# Reading a Binding Site: An Antibody on a DUF4242 Protein

## The helix glutamate and its surroundings

A glutamate on a target helix stands beside a strand rich in valine: a negative charge next to a greasy surface. What should an antibody place there? The target is a DUF4242 domain-containing protein from Alphaproteobacteria, and the chain shown may be one domain of it.

Target sequence: MSFRIEYLKETTCEDSVCHALVSHGKTLEAAEEEAFAGADLAKQRGATGFQIRHLNAVDKIVVIADFNVSRSG

Starting antibody, heavy and light variable domains: VH: QVQLVESGGGLVKPGGSLRLSCVSSGFTVSDHSMSWVRQAPGGGLEWVANILPGDDETYYVDSVKGRFTSSRDNTKNSLFLQLNSLRAEDTGIYYCTRRKSKEDNWGQGTLVTVSS VL: DVVLTQSPLSLPVILGQPASISCRSSQSLVANYGNSALNWFQQRPGQSPRRLIYKVSNRDSGVPERFSGSGSGTDFTLEISRVEAEDVGIYYCMQTIQRPITFGQGTKVEIK

Predicted structure:
Amino acid sequence: MSFRIEYLKETTCEDSVCHALVSHGKTLEAAEEEAFAGADLAKQRGATGFQIRHLNAVDKIVVIADFNVSRSG
Amino acid sequence: QVQLVESGGGLVKPGGSLRLSCVSSGFTVSDHSMSWVRQAPGGGLEWVANILPGDDETYYVDSVKGRFTSSRDNTKNSLFLQLNSLRAEDTGIYYCTRRKSKEDNWGQGTLVTVSS
Amino acid sequence: DVVLTQSPLSLPVILGQPASISCRSSQSLVANYGNSALNWFQQRPGQSPRRLIYKVSNRDSGVPERFSGSGSGTDFTLEISRVEAEDVGIYYCMQTIQRPITFGQGTKVEIK
């Protein structure tokens, strides 16, 4: 499975992408961890959070998270 | 205050071309994701094109891919949509939009009519 | 493409009474952290569309409290608790979970 991480200036606006990358993780959980780990650099570009898209032909958003969201687990 | 003003619509024959403009004020157009949404006669809405900040990556609905091109001119704080190979089903009001947390901004729209 | 189906397509309402519009999605709109990418728009006669609700239940700034959104998964509802004359227009649901962004076909609200 492949995931794209899209850092957002506003997590209420899916189009507010300021930086994006294809995740190195092969699971959604690994992609989420990678997205949080990239937060400091993304904040320098004005990001407040991110969304993650599943790349298997439909480009579906599977995660939307503010950087400060409480993570379970 | 934010304003978006569309222009460039008109009557054109099938196969023709138009260039739509969206002049923006109250914000810097290159800092935001901008979209074009069209409204058919009878009311249906269709998201048509989106241009992202940064790399200016663009996305289009399949029915317009290869025919429409979205772009920006930062010196004029403006967004453009080039409409080529127009078809009757492209007829409608074209809005430019900027979406933001807890608000969105829409222009008044510009009418495109594609008719023999 | 994600298809959004609104019901009813025409909704005559009585001033001061509640009104309800349904939107059903052909695919789940759920994203992790409890977010669904379902929005509601209002278009008054002669005006551009205006967003009322984002992420199912959050009102945009300046939207009256009589508007509320609810739902999950594939079934969503916009409710107007007490209809006012200014609420006449066409209402659309819209999803942003997957490209292309798609709208419902619209529900025309009119005063009886």
């Amino acid at each position: 499975m492949s995931f794209r991480i899209e850092y957002l200036k506003e997590t209420t606006c899916e189009d507010s992408v300021c930086h994006a990358l294809v995740s190195h993780g092969k699971t959604l959980e690994a992609a989420e961890e990678e997205a949080f780990a990239g937060a400091d650099l993304a904040k320098q570009r004005g990001a407040t959070g991110f969304q993650i898209r599943h790349l298997n032909a439909v480009d579906k958003i599977v995660v939307i998270a503010d950087f400060n969201v409480s993570r379970s687990g | 205050q934010v304003q978006l003003v569309e222009s460039g619509g008109g009557l054109v024959k099938p196969g023709g071309s138009l260039r739509l403009s969206c002049v923006s004020s109250g914000f810097t157009v290159s800092d935001h994701s901008m979209s074009w949404v069209r409204q058919a006669p009878g009311g249906g809405l269709e998201w048509v094109a989106n241009i992202l900040p940064g790399d200016d990556e663009t996305y289009y609905v399949d029915s317009v891919k290869g025919r429409f091109t979205s772009s920006r001119d930062n010196t004029k704080n403006s967004l453009f949509l080039q409409l080529n190979s127009l078809r009757a089903e492209d007829t409608g009001i074209y809005y430019c939009t900027r979406r933001k947390s807890k608000e969105d901004n829409w222009g008044q729209g510009t009418l495109v009519t594609v008719s023999s | 493409d994600v298809v959004l189906t609104q019901s009813p397509l025409s909704l005559p309402v009585i001033l001061g009474q509640p009104a309800s519009i349904s939107c059903r999605s052909s695919q789940s709109l759920v994203a992790n952290y409890g977010n669904s990418a379902l929005n509601w728009f209002q278009q008054r006669p002669g005006q551009s569309p205006r967003r009322l609700i984002y992420k199912v239940s959050n009102r945009d700034s300046g939207v009256p409290e009589r508007f509320s959104g609810s739902g999950s998964g594939t079934d969503f509802t916009l409710e107007i608790s007490r209809v006012e004359a200014e609420d006449v227009g066409i209402y659309y649901c819209m999803q942003t979970i997957q490209r292309p962004i798609t709208f419902g076909q619209g529900t025309k609200v009119e005063i009886k």

Numbering is sequential along each chain. Every structure here is a model, and every binding outcome is a prediction computed from such models, not a measurement.

That glutamate is target E32. In the starting model, light N32 and Y33 both hydrogen-bond to it, while light A31 and Y33 touch the neighboring strand, V62 to A65. Elsewhere, the heavy chain faces an acidic stretch of the target that includes E10, E14 and D15. Each variant below is compared with the reference, the best design so far.

## Heavy H2 and light L3

I'm deciding whether to order the variant with heavy L to Y at position 52. Is it predicted to bind better or worse than the reference?

Result: Neither; predicted binding is about the same, and the reference stays. Heavy L52 has no steady target contact. Y52 reaches target R4, E6, V17 and A20, with a hydrogen bond to E6. Light N35, however, loses its contacts with I64, which may offset the gain.

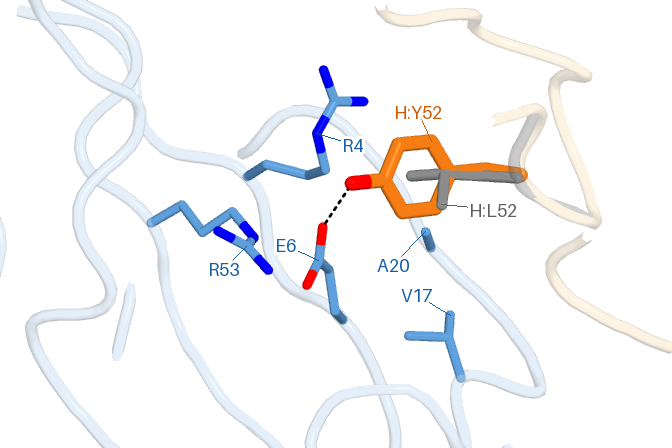
Heavy L52Y near target R4, E6, V17, A20 and R53, with the old side chain gray, the new one orange and the target blue. Each close-up shows one of several predicted models, with close polar atoms joined by dashes; the text counts only contacts that most of the models share.

Can light T to D at position 96 be regarded as beneficial for predicted engagement of the target?

Result: No, it is predicted to be inconsequential, so the reference is unchanged. Light T96 rests against target E14, and D96 stays there, now with a like charge nearby. That pairing looks unfavorable, and some neighboring contacts disappear too; the contacts don't explain why the prediction holds level.

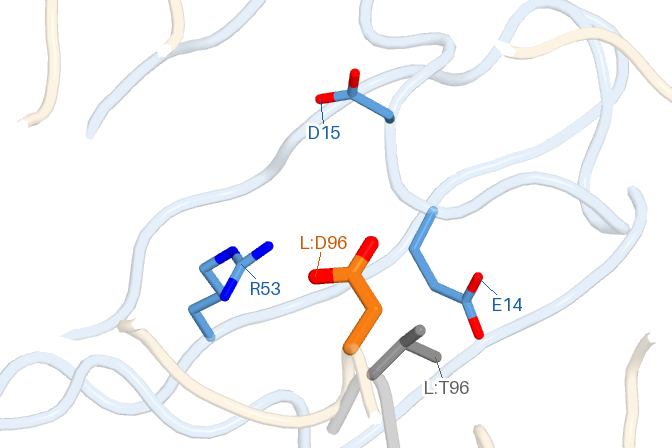
Light T96D beside target E14, D15 and R53.

## The first loops and heavy H3

Consider heavy D to Y at position 31 together with light N to R at position 32. Does the pair raise, lower or preserve predicted binding?

Result: Raises it, and this variant becomes the reference. Light N32 hydrogen-bonds to target E32; R32 forms a salt bridge there and keeps its backbone pairing with V62. Heavy D31 is only marginally near K9, and Y31 has no steady contact. The new charge pairing may help, but the two substitutions are not separated.

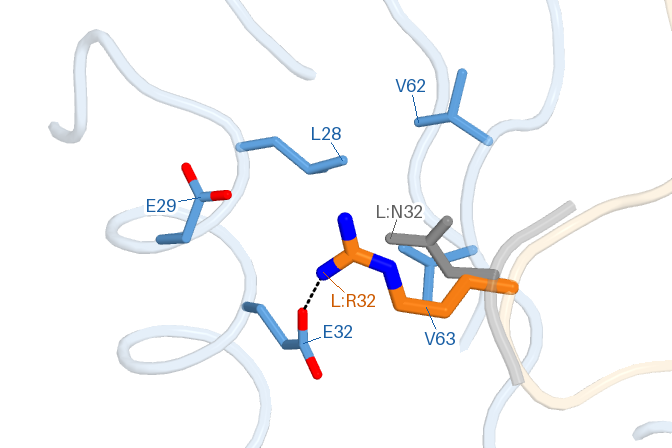
Light N32R near target L28, E29, E32, V62 and V63.

Is the variant with heavy S to Q at position 101 a stronger predicted binder than the reference?

Result: No, it is predicted to be weaker, and the reference stays. Heavy S101 touches target E10, hydrogen-bonds to it through its own backbone, and hydrogen-bonds to T12. Q101 keeps none of this, and heavy R99 loses its salt bridge with E14. The lost polar contacts probably account for the drop.

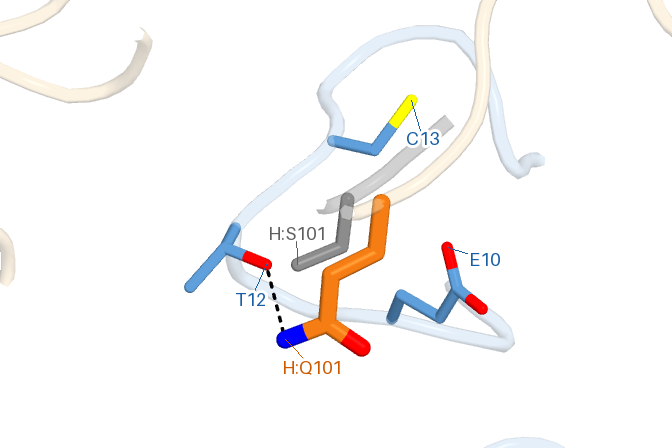
Heavy S101Q near target E10, T12 and C13.

I'm deciding whether to order the variant with light A to L at position 37. Is it predicted to bind better or worse than the reference?

Result: Better; predicted binding improves, and L37 is carried forward. Light A37 has only slight contact with target E14, whereas L37 lies against E14, I61 and I64. Its larger nonpolar side chain likely suits the two isoleucines, despite small losses at light A31 and R32.

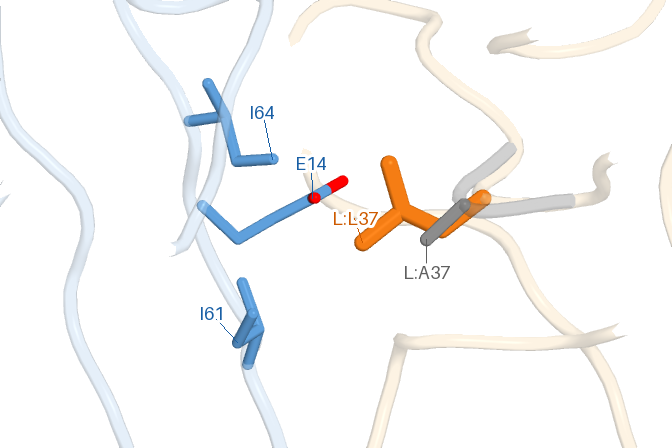
Light A37L near target E14, I61 and I64.

## The heavy-chain loops

Can heavy G to I at position 54 be regarded as beneficial for predicted engagement?

Result: Yes, it is predicted to be beneficial, and the variant becomes the reference. Heavy G54 has no steady target contact; I54 covers target V17 and C18. Glycine has no side chain to offer, so the added nonpolar surface is a plausible reason.

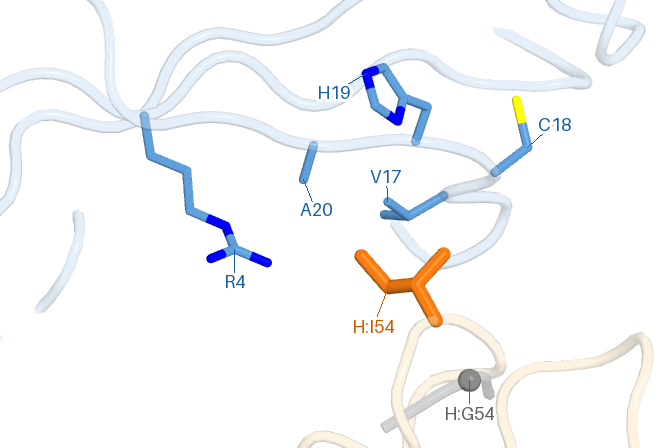
Heavy G54I near target R4, V17, C18, H19 and A20.

Consider heavy K to N at position 102. Does it raise, lower or preserve predicted binding?

Result: Preserves it, and the reference does not change. Neither heavy K102 nor N102 has a steady target contact, so little direct effect would be expected. The only listed change is elsewhere: heavy I54 also touches target A20.

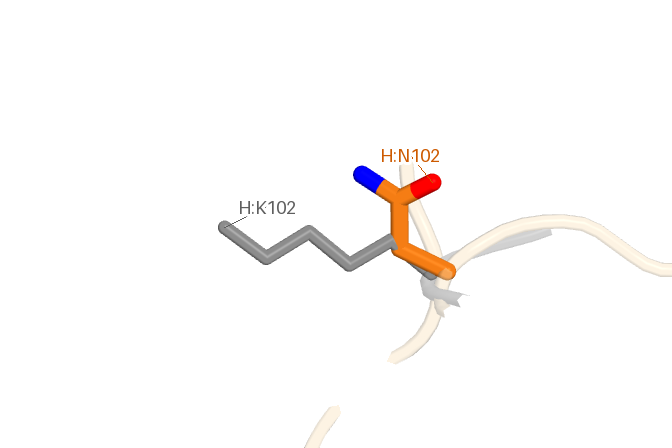
Heavy K102N, with no target residue close enough to be drawn.

Is the variant with heavy S to G at position 33 a stronger predicted binder than the reference?

Result: Yes, it is predicted to be stronger, and G33 is carried forward. Heavy S33 touches target D15; G33 hardly does. Heavy L52 now meets D15, heavy K100 forms a salt bridge with E10, and the backbone of light S28 hydrogen-bonds to K60. Light R99 loses its salt bridge with D59. The smaller residue may leave room for the heavy-chain changes.

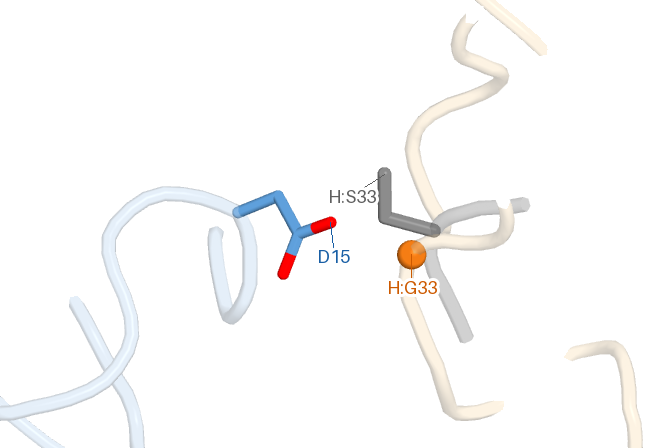
Heavy S33G beside target D15.

## Light L1, heavy H2 and light L3

I'm deciding whether to order the variant with light R to K at position 32. Is it predicted to bind better or worse than the reference?

Result: Neither; it is predicted to be about the same, and the reference stays. Both side chains are positively charged, and K32 preserves the salt bridge with target E32, the backbone pairing with V62 and the contact with V63. That similarity likely explains the result.

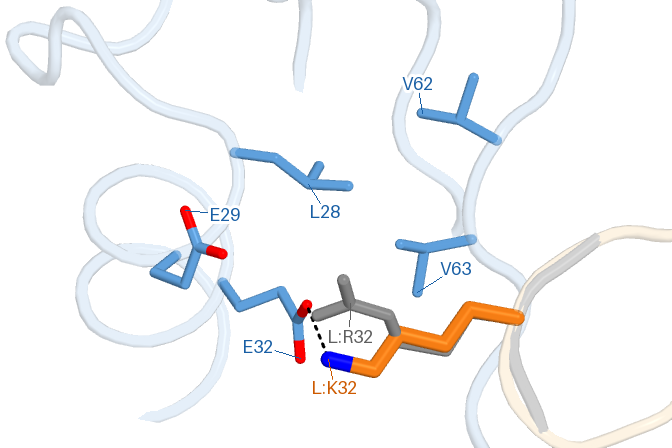
Light R32K near target L28, E29, E32, V62 and V63.

Can heavy N to Y at position 50 be regarded as beneficial for predicted engagement?

Result: No, it is predicted to be detrimental, so N50 remains in the reference. Heavy N50 hydrogen-bonds to target D15; Y50 has no steady contact. Heavy K100 also loses its salt bridge with E10, although light R99 regains one with D59. Losing polar contacts to the acidic stretch may outweigh that gain.

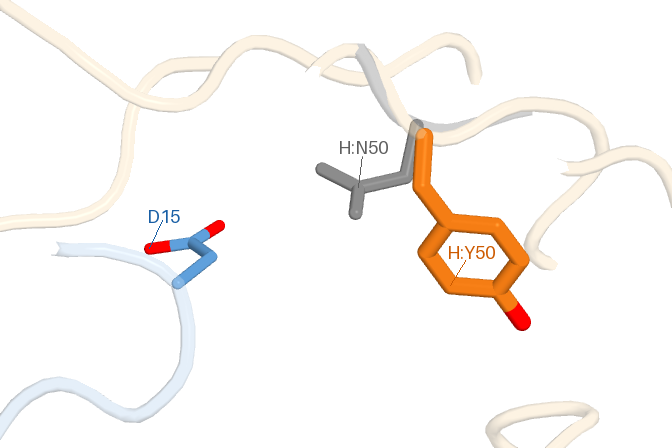
Heavy N50Y beside target D15.

Consider light A to V at position 31 together with light R to S at position 32. Does the pair raise, lower or preserve predicted binding?

Result: Preserves it, leaving the reference in place. Light A31 touches only target V63, while V31 spans I61 to I64. S32 keeps the backbone pairing with V62 but loses the salt bridge with E32. Extra nonpolar contact may compensate for the missing charge, though the pair cannot show this separately.

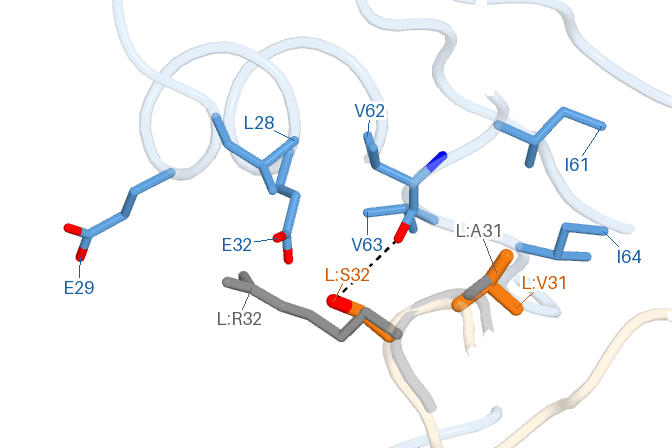
Light A31V and R32S near target L28, E29, E32, I61, V62, V63 and I64.

Is the variant with heavy L to P at position 52 and light R to S at position 99 a stronger predicted binder than the reference?

Result: No, it is predicted to be far weaker, and the reference stays. Heavy P52 loses L52's contact with target D15. Light R99 sits near the like-charged R53; S99 has only slight contact with V58. Salt bridges from heavy E57 to R4 and heavy K100 to E10 also vanish. Those losses may underlie the large drop, but neither substitution can be blamed alone.

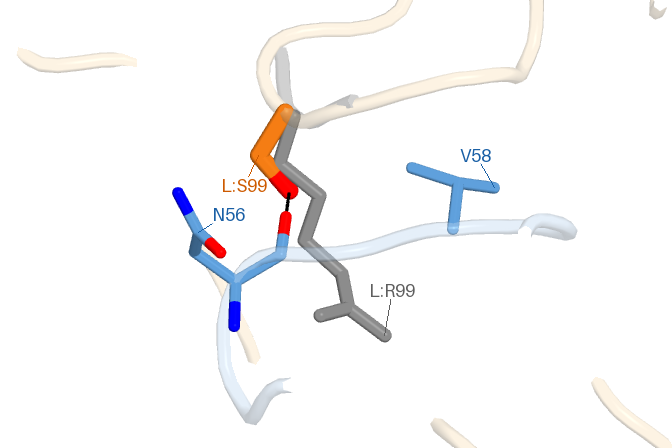
Light R99S near target N56 and V58.

I'm deciding whether to order the variant with light R to L at position 32 and light I to L at position 97. Is it predicted to bind better or worse than the reference?

Result: Worse; predicted binding drops, and the reference is kept. Light L32 cannot form the charged pairing that R32 makes with target E32. L97 retains I97's contacts with K60 and I61. The lost salt bridge is a likely contributor, but the substitutions were not tested apart.

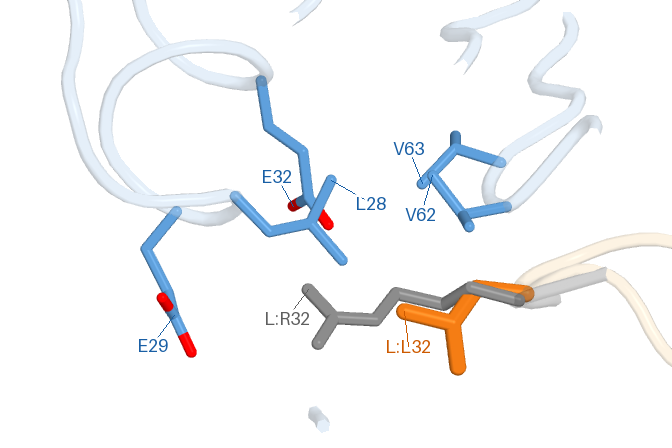
Light R32L near target L28, E29, E32, V62 and V63.

## The first loops, heavy H3 and light positions 54 and 55

Can heavy Y to L at position 31 be regarded as beneficial for predicted engagement?

Result: No, it is predicted to be inconsequential, and Y31 stays. Both side chains have only marginal contact with target K9, so exchanging an aromatic residue for an aliphatic one probably matters little here.

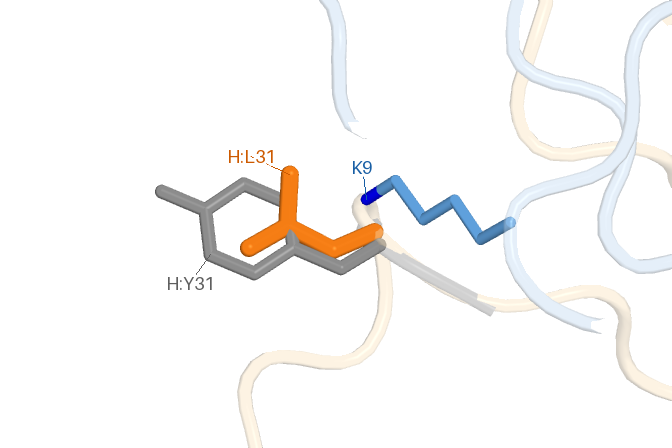
Heavy Y31L near target K9.

Consider light Q to Y at position 27. Does it raise, lower or preserve predicted binding?

Result: Preserves it, so the reference is unchanged. Light Q27 is only loosely near target K60, and Y27 has no steady contact. Light S28 loses its backbone hydrogen bond to K60, but light R32 and R99 gain backbone pairings with I64 and V58. These shifts may balance.

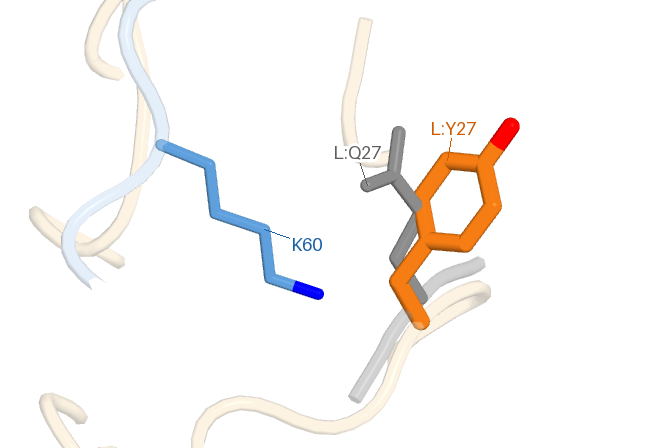
Light Q27Y near target K60.

Is the variant with light Y to N at position 54 a stronger predicted binder than the reference?

Result: No, it is predicted to be equivalent, and Y54 remains. Light Y54 lies against target T12; N54 instead hydrogen-bonds to T12's backbone. A polar contact may stand in for the broader aromatic one, while light L37 loses its contact with E14.

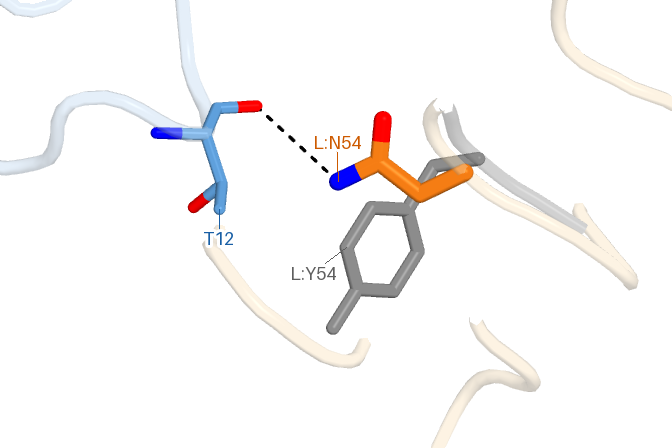
Light Y54N beside target T12.

I'm deciding whether to order the variant with heavy S to K at position 101. Is it predicted to bind better or worse than the reference?

Result: Neither; it is predicted to be about the same, and S101 stays. K101 gives up the hydrogen bond to target T12 but keeps the one from its own backbone to E10. That retained contact may help explain why this substitution is tolerated when Q101 is not.

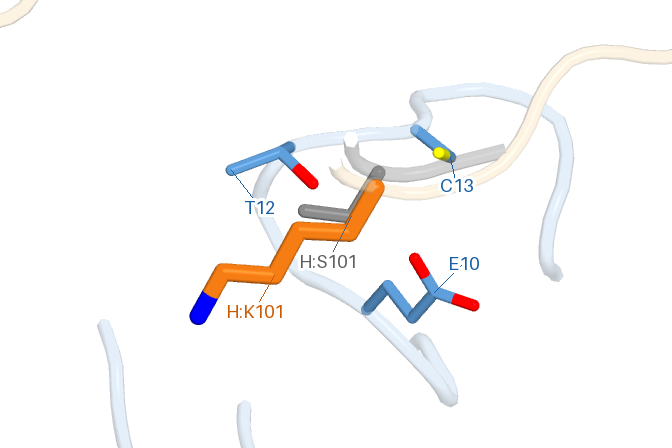
Heavy S101K near target E10, T12 and C13.

Can light K to Y at position 55 be regarded as beneficial for predicted engagement?

Result: No, it is predicted to be inconsequential, and K55 stays. Light K55 touches target T12 and hydrogen-bonds to T11's backbone. Y55 still touches T12 but hydrogen-bonds to E14 instead. One set of polar contacts seems to replace another.

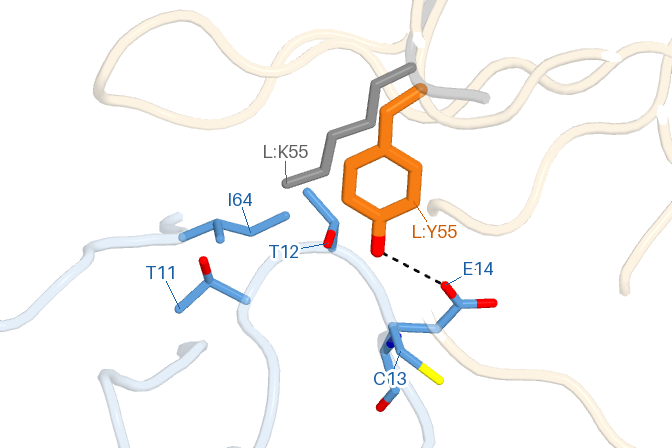
Light K55Y near target T11, T12, C13, E14 and I64.

## The complete design

The overall best carries heavy Y31, G33 and I54 with light R32 and L37. It is predicted to bind far better than the starting antibody, and its modelled interface is confident.

Final antibody, heavy and light variable domains: VH: QVQLVESGGGLVKPGGSLRLSCVSSGFTVSYHGMSWVRQAPGGGLEWVANILPIDDETYYVDSVKGRFTSSRDNTKNSLFLQLNSLRAEDTGIYYCTRRKSKEDNWGQGTLVTVSS VL: DVVLTQSPLSLPVILGQPASISCRSSQSLVARYGNSLLNWFQQRPGQSPRRLIYKVSNRDSGVPERFSGSGSGTDFTLEISRVEAEDVGIYYCMQTIQRPITFGQGTKVEIK

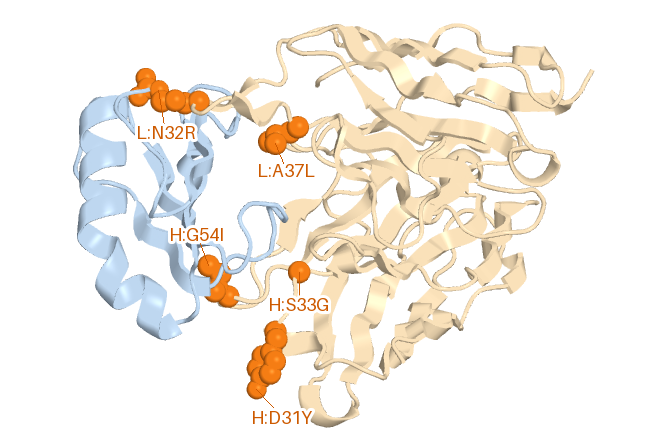
The whole final complex, target pale blue and binder pale orange, with side chains that differ from the start as orange spheres.

## What this target wants from a binder

The predictions favor nonpolar side chains at two places: isoleucine at heavy 54, over target V17 and C18, and leucine at light 37, against I61 and I64. Each improved the prediction on its own.

At light 32, a positive charge facing target E32 is the safest reading. Arginine and lysine rank alike; leucine appears in a weaker pair, yet serine holds level alongside light V31. The charge is therefore favored, not proven essential.

Toward the acidic stretch, the predictions favor glycine at heavy 33 and asparagine at heavy 50, where tyrosine costs the contact with D15. At heavy 101, serine or lysine is acceptable, but glutamine is best avoided. In the final model, heavy K100 and R99 pair with E10 and E14, though neither was varied directly.

Heavy 31 and 102 and light 27, 54 and 55 tolerate the single substitutions tried from the reference. Heavy 52 accepts tyrosine in the starting context; proline there combined with serine at light 99 is a pairing to avoid, with the blame unresolved.